The starting design is a 64-residue minibinder that lays a short strand and a helix against the tRNA threonylcarbamoyladenosine biosynthesis protein TsaE, from the Terrabacteria group.

Target sequence: MKYIFISKSSEETKRVAERLAGFLFPGAVITLDGPLGSGKTTFVGGVAKGLDILERVISPTFNIMKCYFEARLPMFHIDAYRLENRDSELGLEEFIEGEGVTLIEWPDYIKPLIPASHLRIVIKALDENSRRITFENIGSAYEQVIKSLKETENV

Starting design: MNKSIDYLPINATKEERKTLRKLVRLYLKLRKTKEGSKEHEKILKKIEKVEAKLDYLKEENEKQ

A model of the two together, with the target as the first chain:
């Protein structure tokens, strides 16, 4: 199942991400594909707000993962960009599909750690302010999440 | 209070990574307990010890 949302501003990107967070569950894994500046971290900020995280979300530049615990569900924000195909014993797999929601920027750099079932999000710039955000169920666990999100579009 | 942890494995030693994983596990455990309970306070004390160990290990690594 696939759902396409056209965002006309960073605020709209945050709002759709905040709505998505309402349908996430313990162990949910979300991948975020898109070039630098596409809005991946803005999207993560929206999810964080929907999880009642009060701390400002910034990309974990030299911090591969940032863990947020004071939230409706724990959030693990991974930026795999700096891994550059490192397959070292980083210990990330212990927390993926666990008690929290995992959001992974640059997922191709840690592909072996990504579960067969995950929510794939692709963010593409249409112009300076507009984004095409594609929500795709990979495997079996996110079809209802996408259906529920789609149903909130005009409410 | 909001509590977030930077999981910094790239230049971390094996001991630092092990200690960081322990810290994350303790915070996950903490959030399952009621604030003010004996179990909550017990976990907070363990967190303090692990955080002190991380500070020591990080300082030693930076001297390398």

The binder's strand pairs with a strand of the target, with I5 and Y7 making backbone hydrogen bonds to target C67 and M65. Its first helix lies across a hydrophobic patch that includes target F69, P74, F76 and F95, and forms salt bridges with target E94 and E99. Every statement about binding here rests on a predicted score for the interface, and the structures too are computed, not measured. Each design is made from, and compared with, the best one so far, called the template. Substitutions always refer to the binder.

I5T+Y7N+L28D comes out far behind the starting design in the prediction. T5 and N7 no longer make the backbone bonds to target C67 and M65, and the strand pairs in a shifted register. D28 puts a negative charge near target E99, where leucine covered the hydrophobic patch. Three large side chains give way to smaller polar ones at once, so the loss cannot be assigned to any one of them.

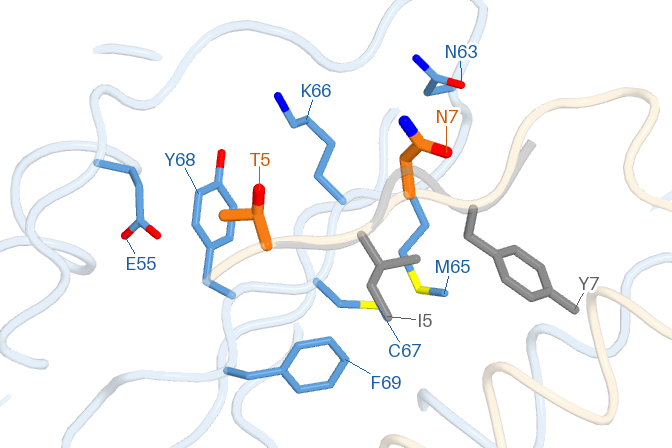
Y7N and I5T near target N63, M65, C67 and F69, with old side chains in gray, new ones in orange and target residues in blue. Each close-up shows one of several predicted models, with close polar atoms joined by dashes; the discussion ignores those that don't recur across predictions.

L28N alone brings a large predicted loss. In the template, this helix leucine nestles against target F69, P74, F76 and F95, whereas asparagine only grazes P74 and E99. The two side chains are similar in size, which suggests that polarity is the problem: an amide gives up its bonds to water and finds few replacements among these rings.

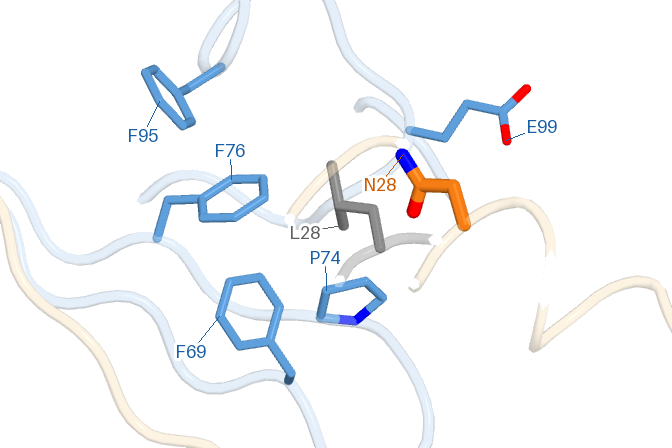
L28N with target F69, P74, F76, F95 and E99.

With R21F, the modelled interface deteriorates. The helix arginine both rests on target F95 and forms a salt bridge with E94. Phenylalanine keeps the F95 contact and adds target L90 and G91, but has no charge to offer the glutamate. The extra packing apparently does not make up for the lost ion pair.

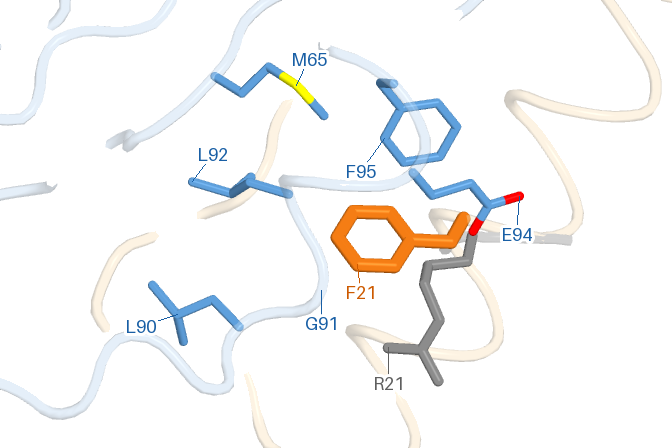
R21F with target L90, G91, E94 and F95.

M1I leaves the prediction about where it was and is not kept. The terminal methionine makes a backbone hydrogen bond to target E70, while isoleucine has no lasting contact. That bond, at the tip of the chain, seems to count for little.

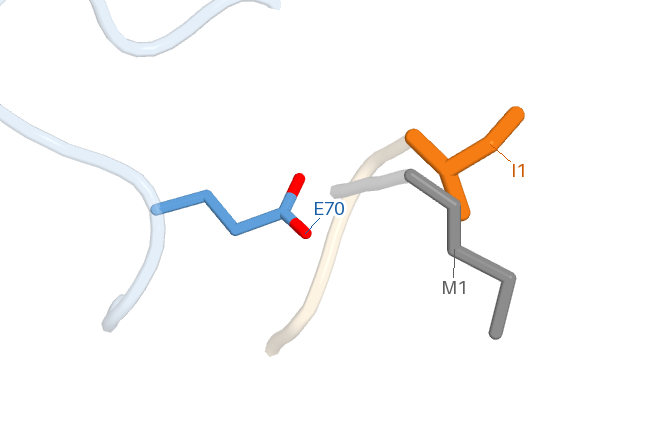
M1I beside target E70.

L28Q underperforms the template by a wide margin in silico. The design cannot be placed on the target with confidence, so there are no new contacts to interpret. The result agrees with L28N: a longer amide appears no better able to stand in for leucine against target F69, P74, F76 and F95.

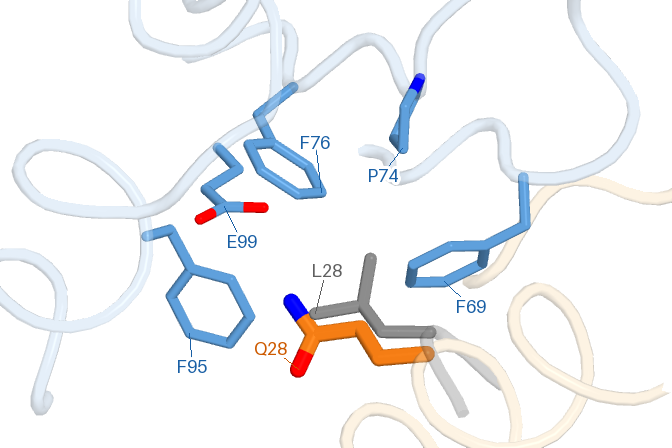
L28Q with target F69, P74, F76, F95 and E99.

R31V is inferior by the score. From the helix, R31 reaches into a target loop, hydrogen-bonding to the backbone of F69, A71 and R72 while lying against P74. Valine only touches F69, and binder L28 also loses its contact with target F95. A short hydrocarbon side chain cannot donate hydrogen bonds to the loop, which probably accounts for the decline.

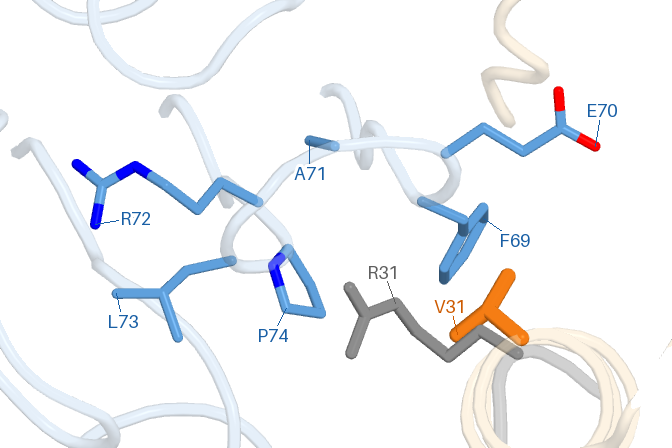
R31V at the target loop running from F69 to P74.

R31L also comes out behind in the prediction. Leucine reaches further than valine and contacts both target F69 and P74, yet the arginine's hydrogen bonds are again missing. Taken together, the two designs suggest that this loop needs a polar partner for its backbone as well as something to pack against.

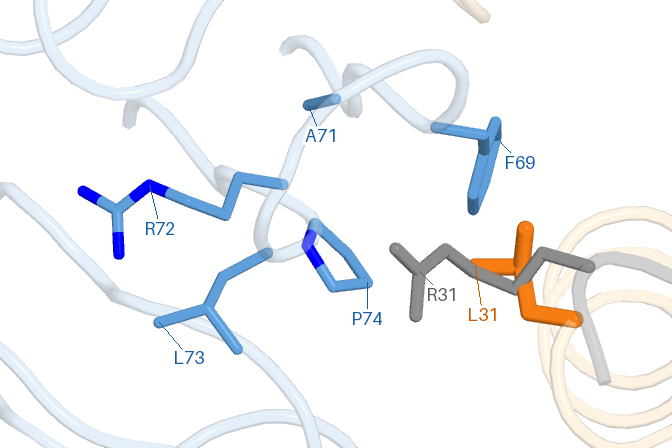
R31L with target F69, A71, R72 and P74.

The modelled interface deteriorates sharply with M1V+K3V+L28E. In the template, M1 and K3 make backbone bonds to target E70 and F69, but the new design has no reliable pose in which to follow them. Glutamate at position 28 is the likely cause, given the other polar replacements there and the nearby target E99, although the two valines may contribute. The starting design remains the template.

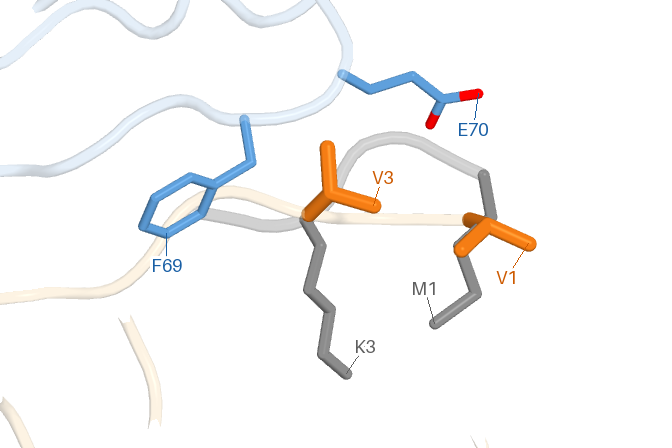
K3V and M1V near target F69 and E70.

Y27H scores about level with the template and is not carried forward. Histidine leans on target F69 from the helix, just as tyrosine does. Along the strand, binder S4 gains a backbone bond to target E55 and K3 loses its bond to F69. A smaller, more polar ring seems adequate at position 27.

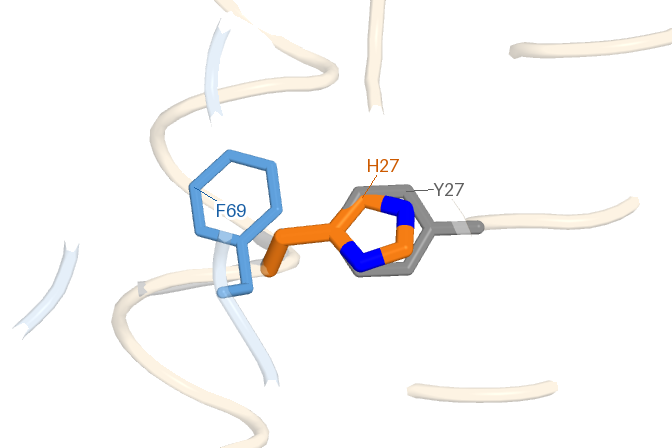
Y27H beside target F69.

P9A gives a predicted gain. The proline, in the loop just after the binder's strand, has no persistent contact with the target. Alanine settles against target L90, and binder R17 now packs on that leucine too. Removing the proline ring may free the loop to fit more closely around this hydrophobic side chain. This design becomes the template.

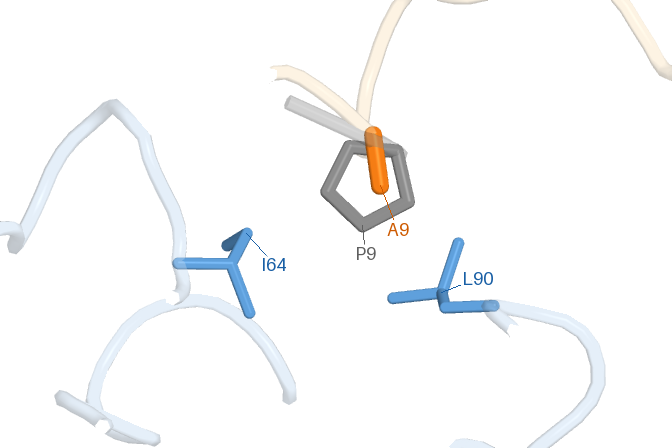
P9A with target I64 and L90.

K3M+R17I+Y27F outperforms the new template in silico. M3, just before the strand, keeps its backbone bond to target F69, and its packing moves from E70 to F69. In the helix, I17 takes over the arginine's contact with target L90 and F27 stays against F69, while binder A9 picks up target I64.

All three substitutions put a less polar side chain next to a hydrophobic target residue, which plausibly outweighs a few packing contacts lost elsewhere. None is tested alone, so the credit belongs to the set. All three join P9A in the template.

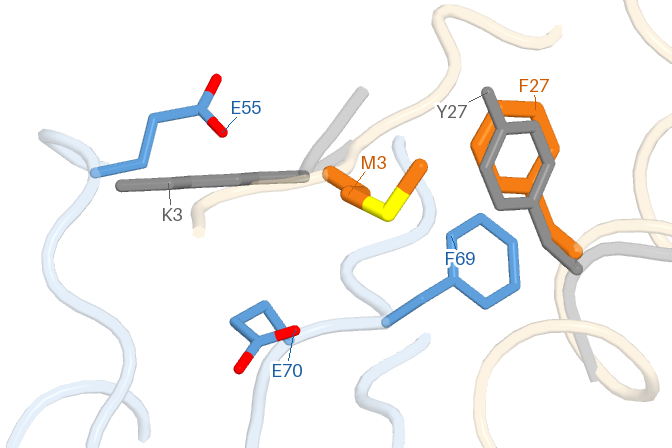
K3M and Y27F with target E55, F69 and E70.

I10L makes no appreciable difference to the prediction, and the template keeps isoleucine. Either side chain, in the loop between strand and helix, packs against target I64 and R82. This site seems indifferent to where the side chain branches.

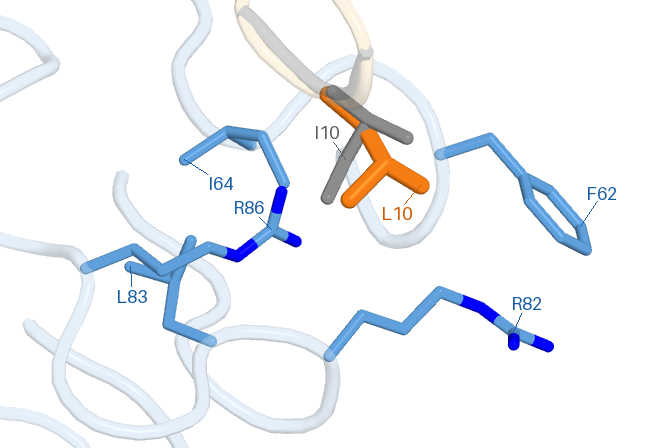
I10L with target F62, I64, R82 and R86.

Y7M+I10L+V24I is far inferior by the score. In the template, Y7 extends from the strand to pack on target M65 and L92 and to hydrogen-bond with the backbone of L90. Methionine retains the strand pairing and the M65 contact but loses the other two. L10 only brushes target R82, while I24 in the helix adds target C67 to the valine's contacts with F69 and F95. Since I10L is neutral alone, suspicion falls on positions 7 and 24.

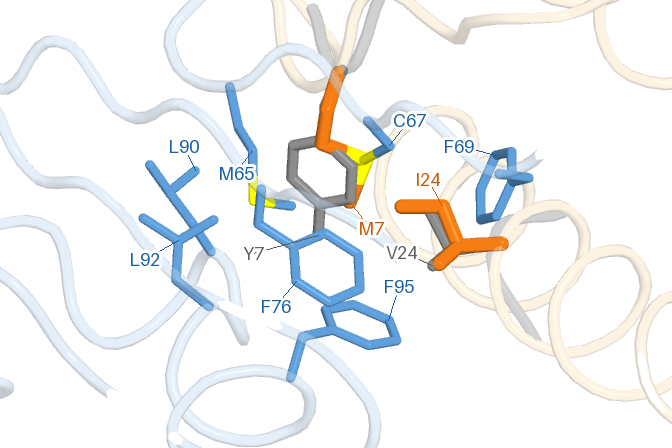
Y7M and V24I with target M65, C67, F69, L90, L92 and F95.

A large predicted loss also follows S4T+Y7M+V24I. In the strand, S4 hydrogen-bonds to target E55 and packs on Y68, but threonine makes only glancing contact there. I24 again adds target C67. This time M7 packs on target M65, L90 and L92, though it still lacks the hydrogen bond to the L90 backbone. The two substitutions shared with the previous design cannot yet be told apart.

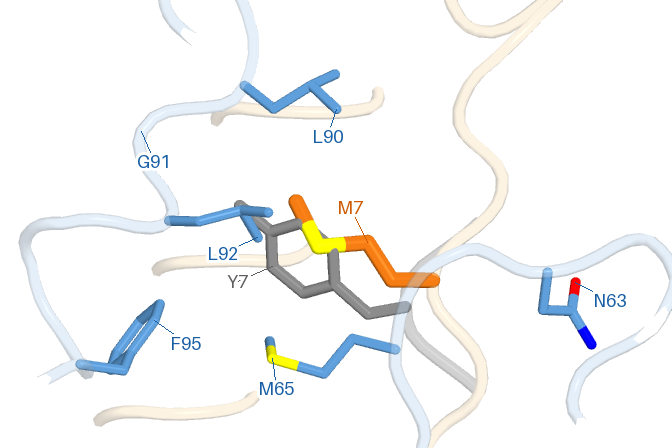
Y7M with target M65, L90, L92 and F95.

Y7M by itself comes out far behind in the prediction. Methionine keeps the backbone pairing and touches target M65 and F95, but the L92 contact and the bond to L90 are gone. New backbone bonds from binder L8 and I10 to target I64 and F62 do not compensate.

This substitution is thus enough to produce a loss of the size seen in both combinations, leaving the effect of V24I unknown. All three designs lack the tyrosine's rigid ring and its hydrogen bond. Either could matter, as no design separates them.

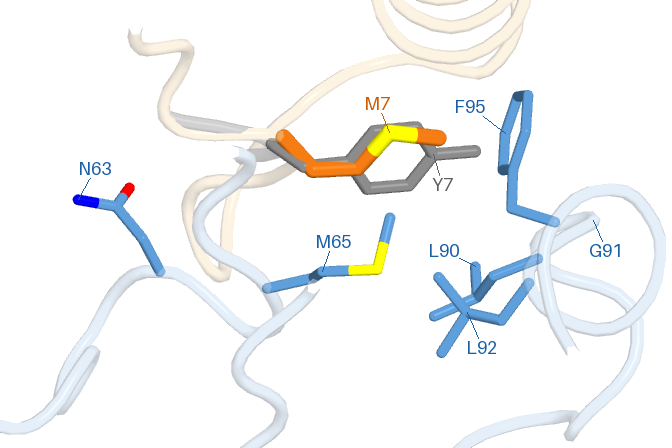
Y7M with target N63, M65, L90, L92 and F95.

With L8S the modelled interface holds roughly steady, and the template is unchanged. Leucine, at the end of the strand, packs against target N63. Serine hydrogen-bonds to that residue instead, while binder D6 loses its own bond to it. The exchange looks even, and the position tolerates either a hydrophobic or a small polar side chain.

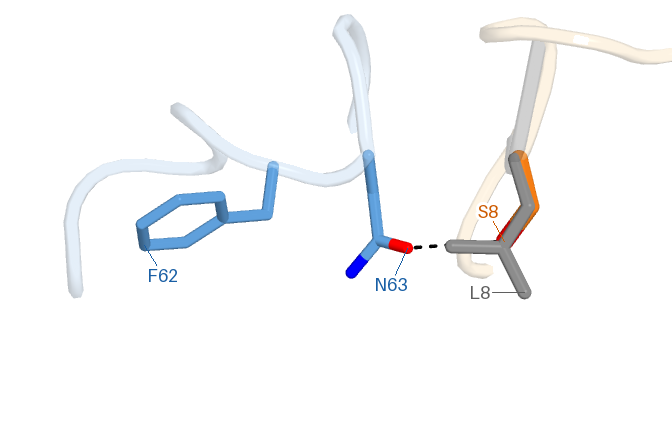
L8S with target F62 and N63.

S4T+L8H+I17P underperforms heavily in silico. The binder shifts on the target, and its strand slips out of register: M3 pairs with target C67 in place of F69, and I5 loses both. T4 moves from target E55 and Y68 to N63 and K66, H8 has no stable partner, and P17 still touches L90. Proline may disturb the helix, and threonine may fit the serine's site poorly, but neither is tested alone.

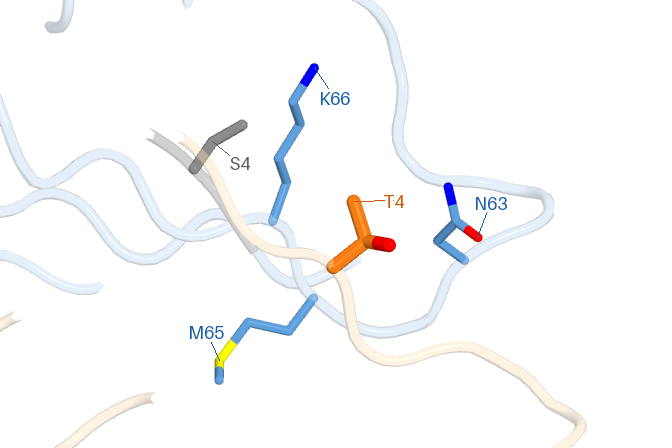
S4T with target N63, M65 and K66, the old binder laid onto the new pose.

The best design overall is K3M+P9A+R17I+Y27F. It comes out far ahead of the starting design in the prediction, and its interface is modelled with confidence.

Final design: MNMSIDYLAINATKEEIKTLRKLVRLFLKLRKTKEGSKEHEKILKKIEKVEAKLDYLKEENEKQ

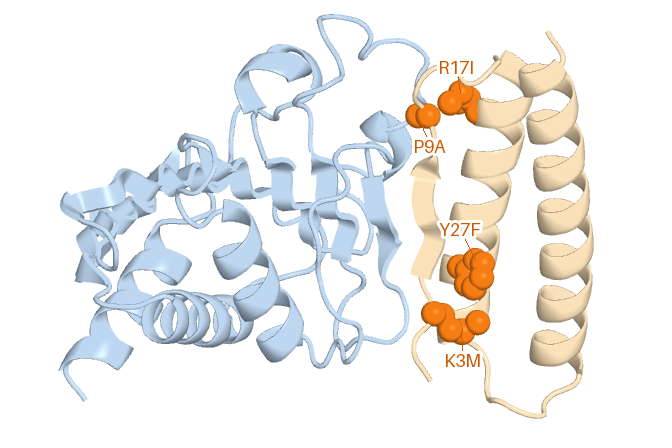
The whole final complex, with the target in pale blue, the binder in pale orange and the side chains that differ from the start as orange spheres.

Against this target, the predictions favor a strand held in register, with binder positions 3, 5 and 7 bonded to the backbone of target F69, C67 and M65. Two side chains stand out. Position 7 wants tyrosine, which combines packing with a hydrogen bond to the target L90 backbone, and position 28 wants a hydrophobic residue such as leucine against target F69, P74 and F76. Arginine is favored at position 21, paired with target E94, and at 31, bonded to the loop that begins at target F69.

Around that core, the predictions favor alanine over proline at position 9 and, as a group, nonpolar side chains at 3, 17 and 27 facing target F69 and L90. Binder positions 1, 8, 10 and 27 each tolerate the single substitution tried there. The changes to avoid are polar or acidic residues at 28, methionine at 7, hydrophobic replacements for the arginines at 21 and 31, and combinations that pull the strand out of register.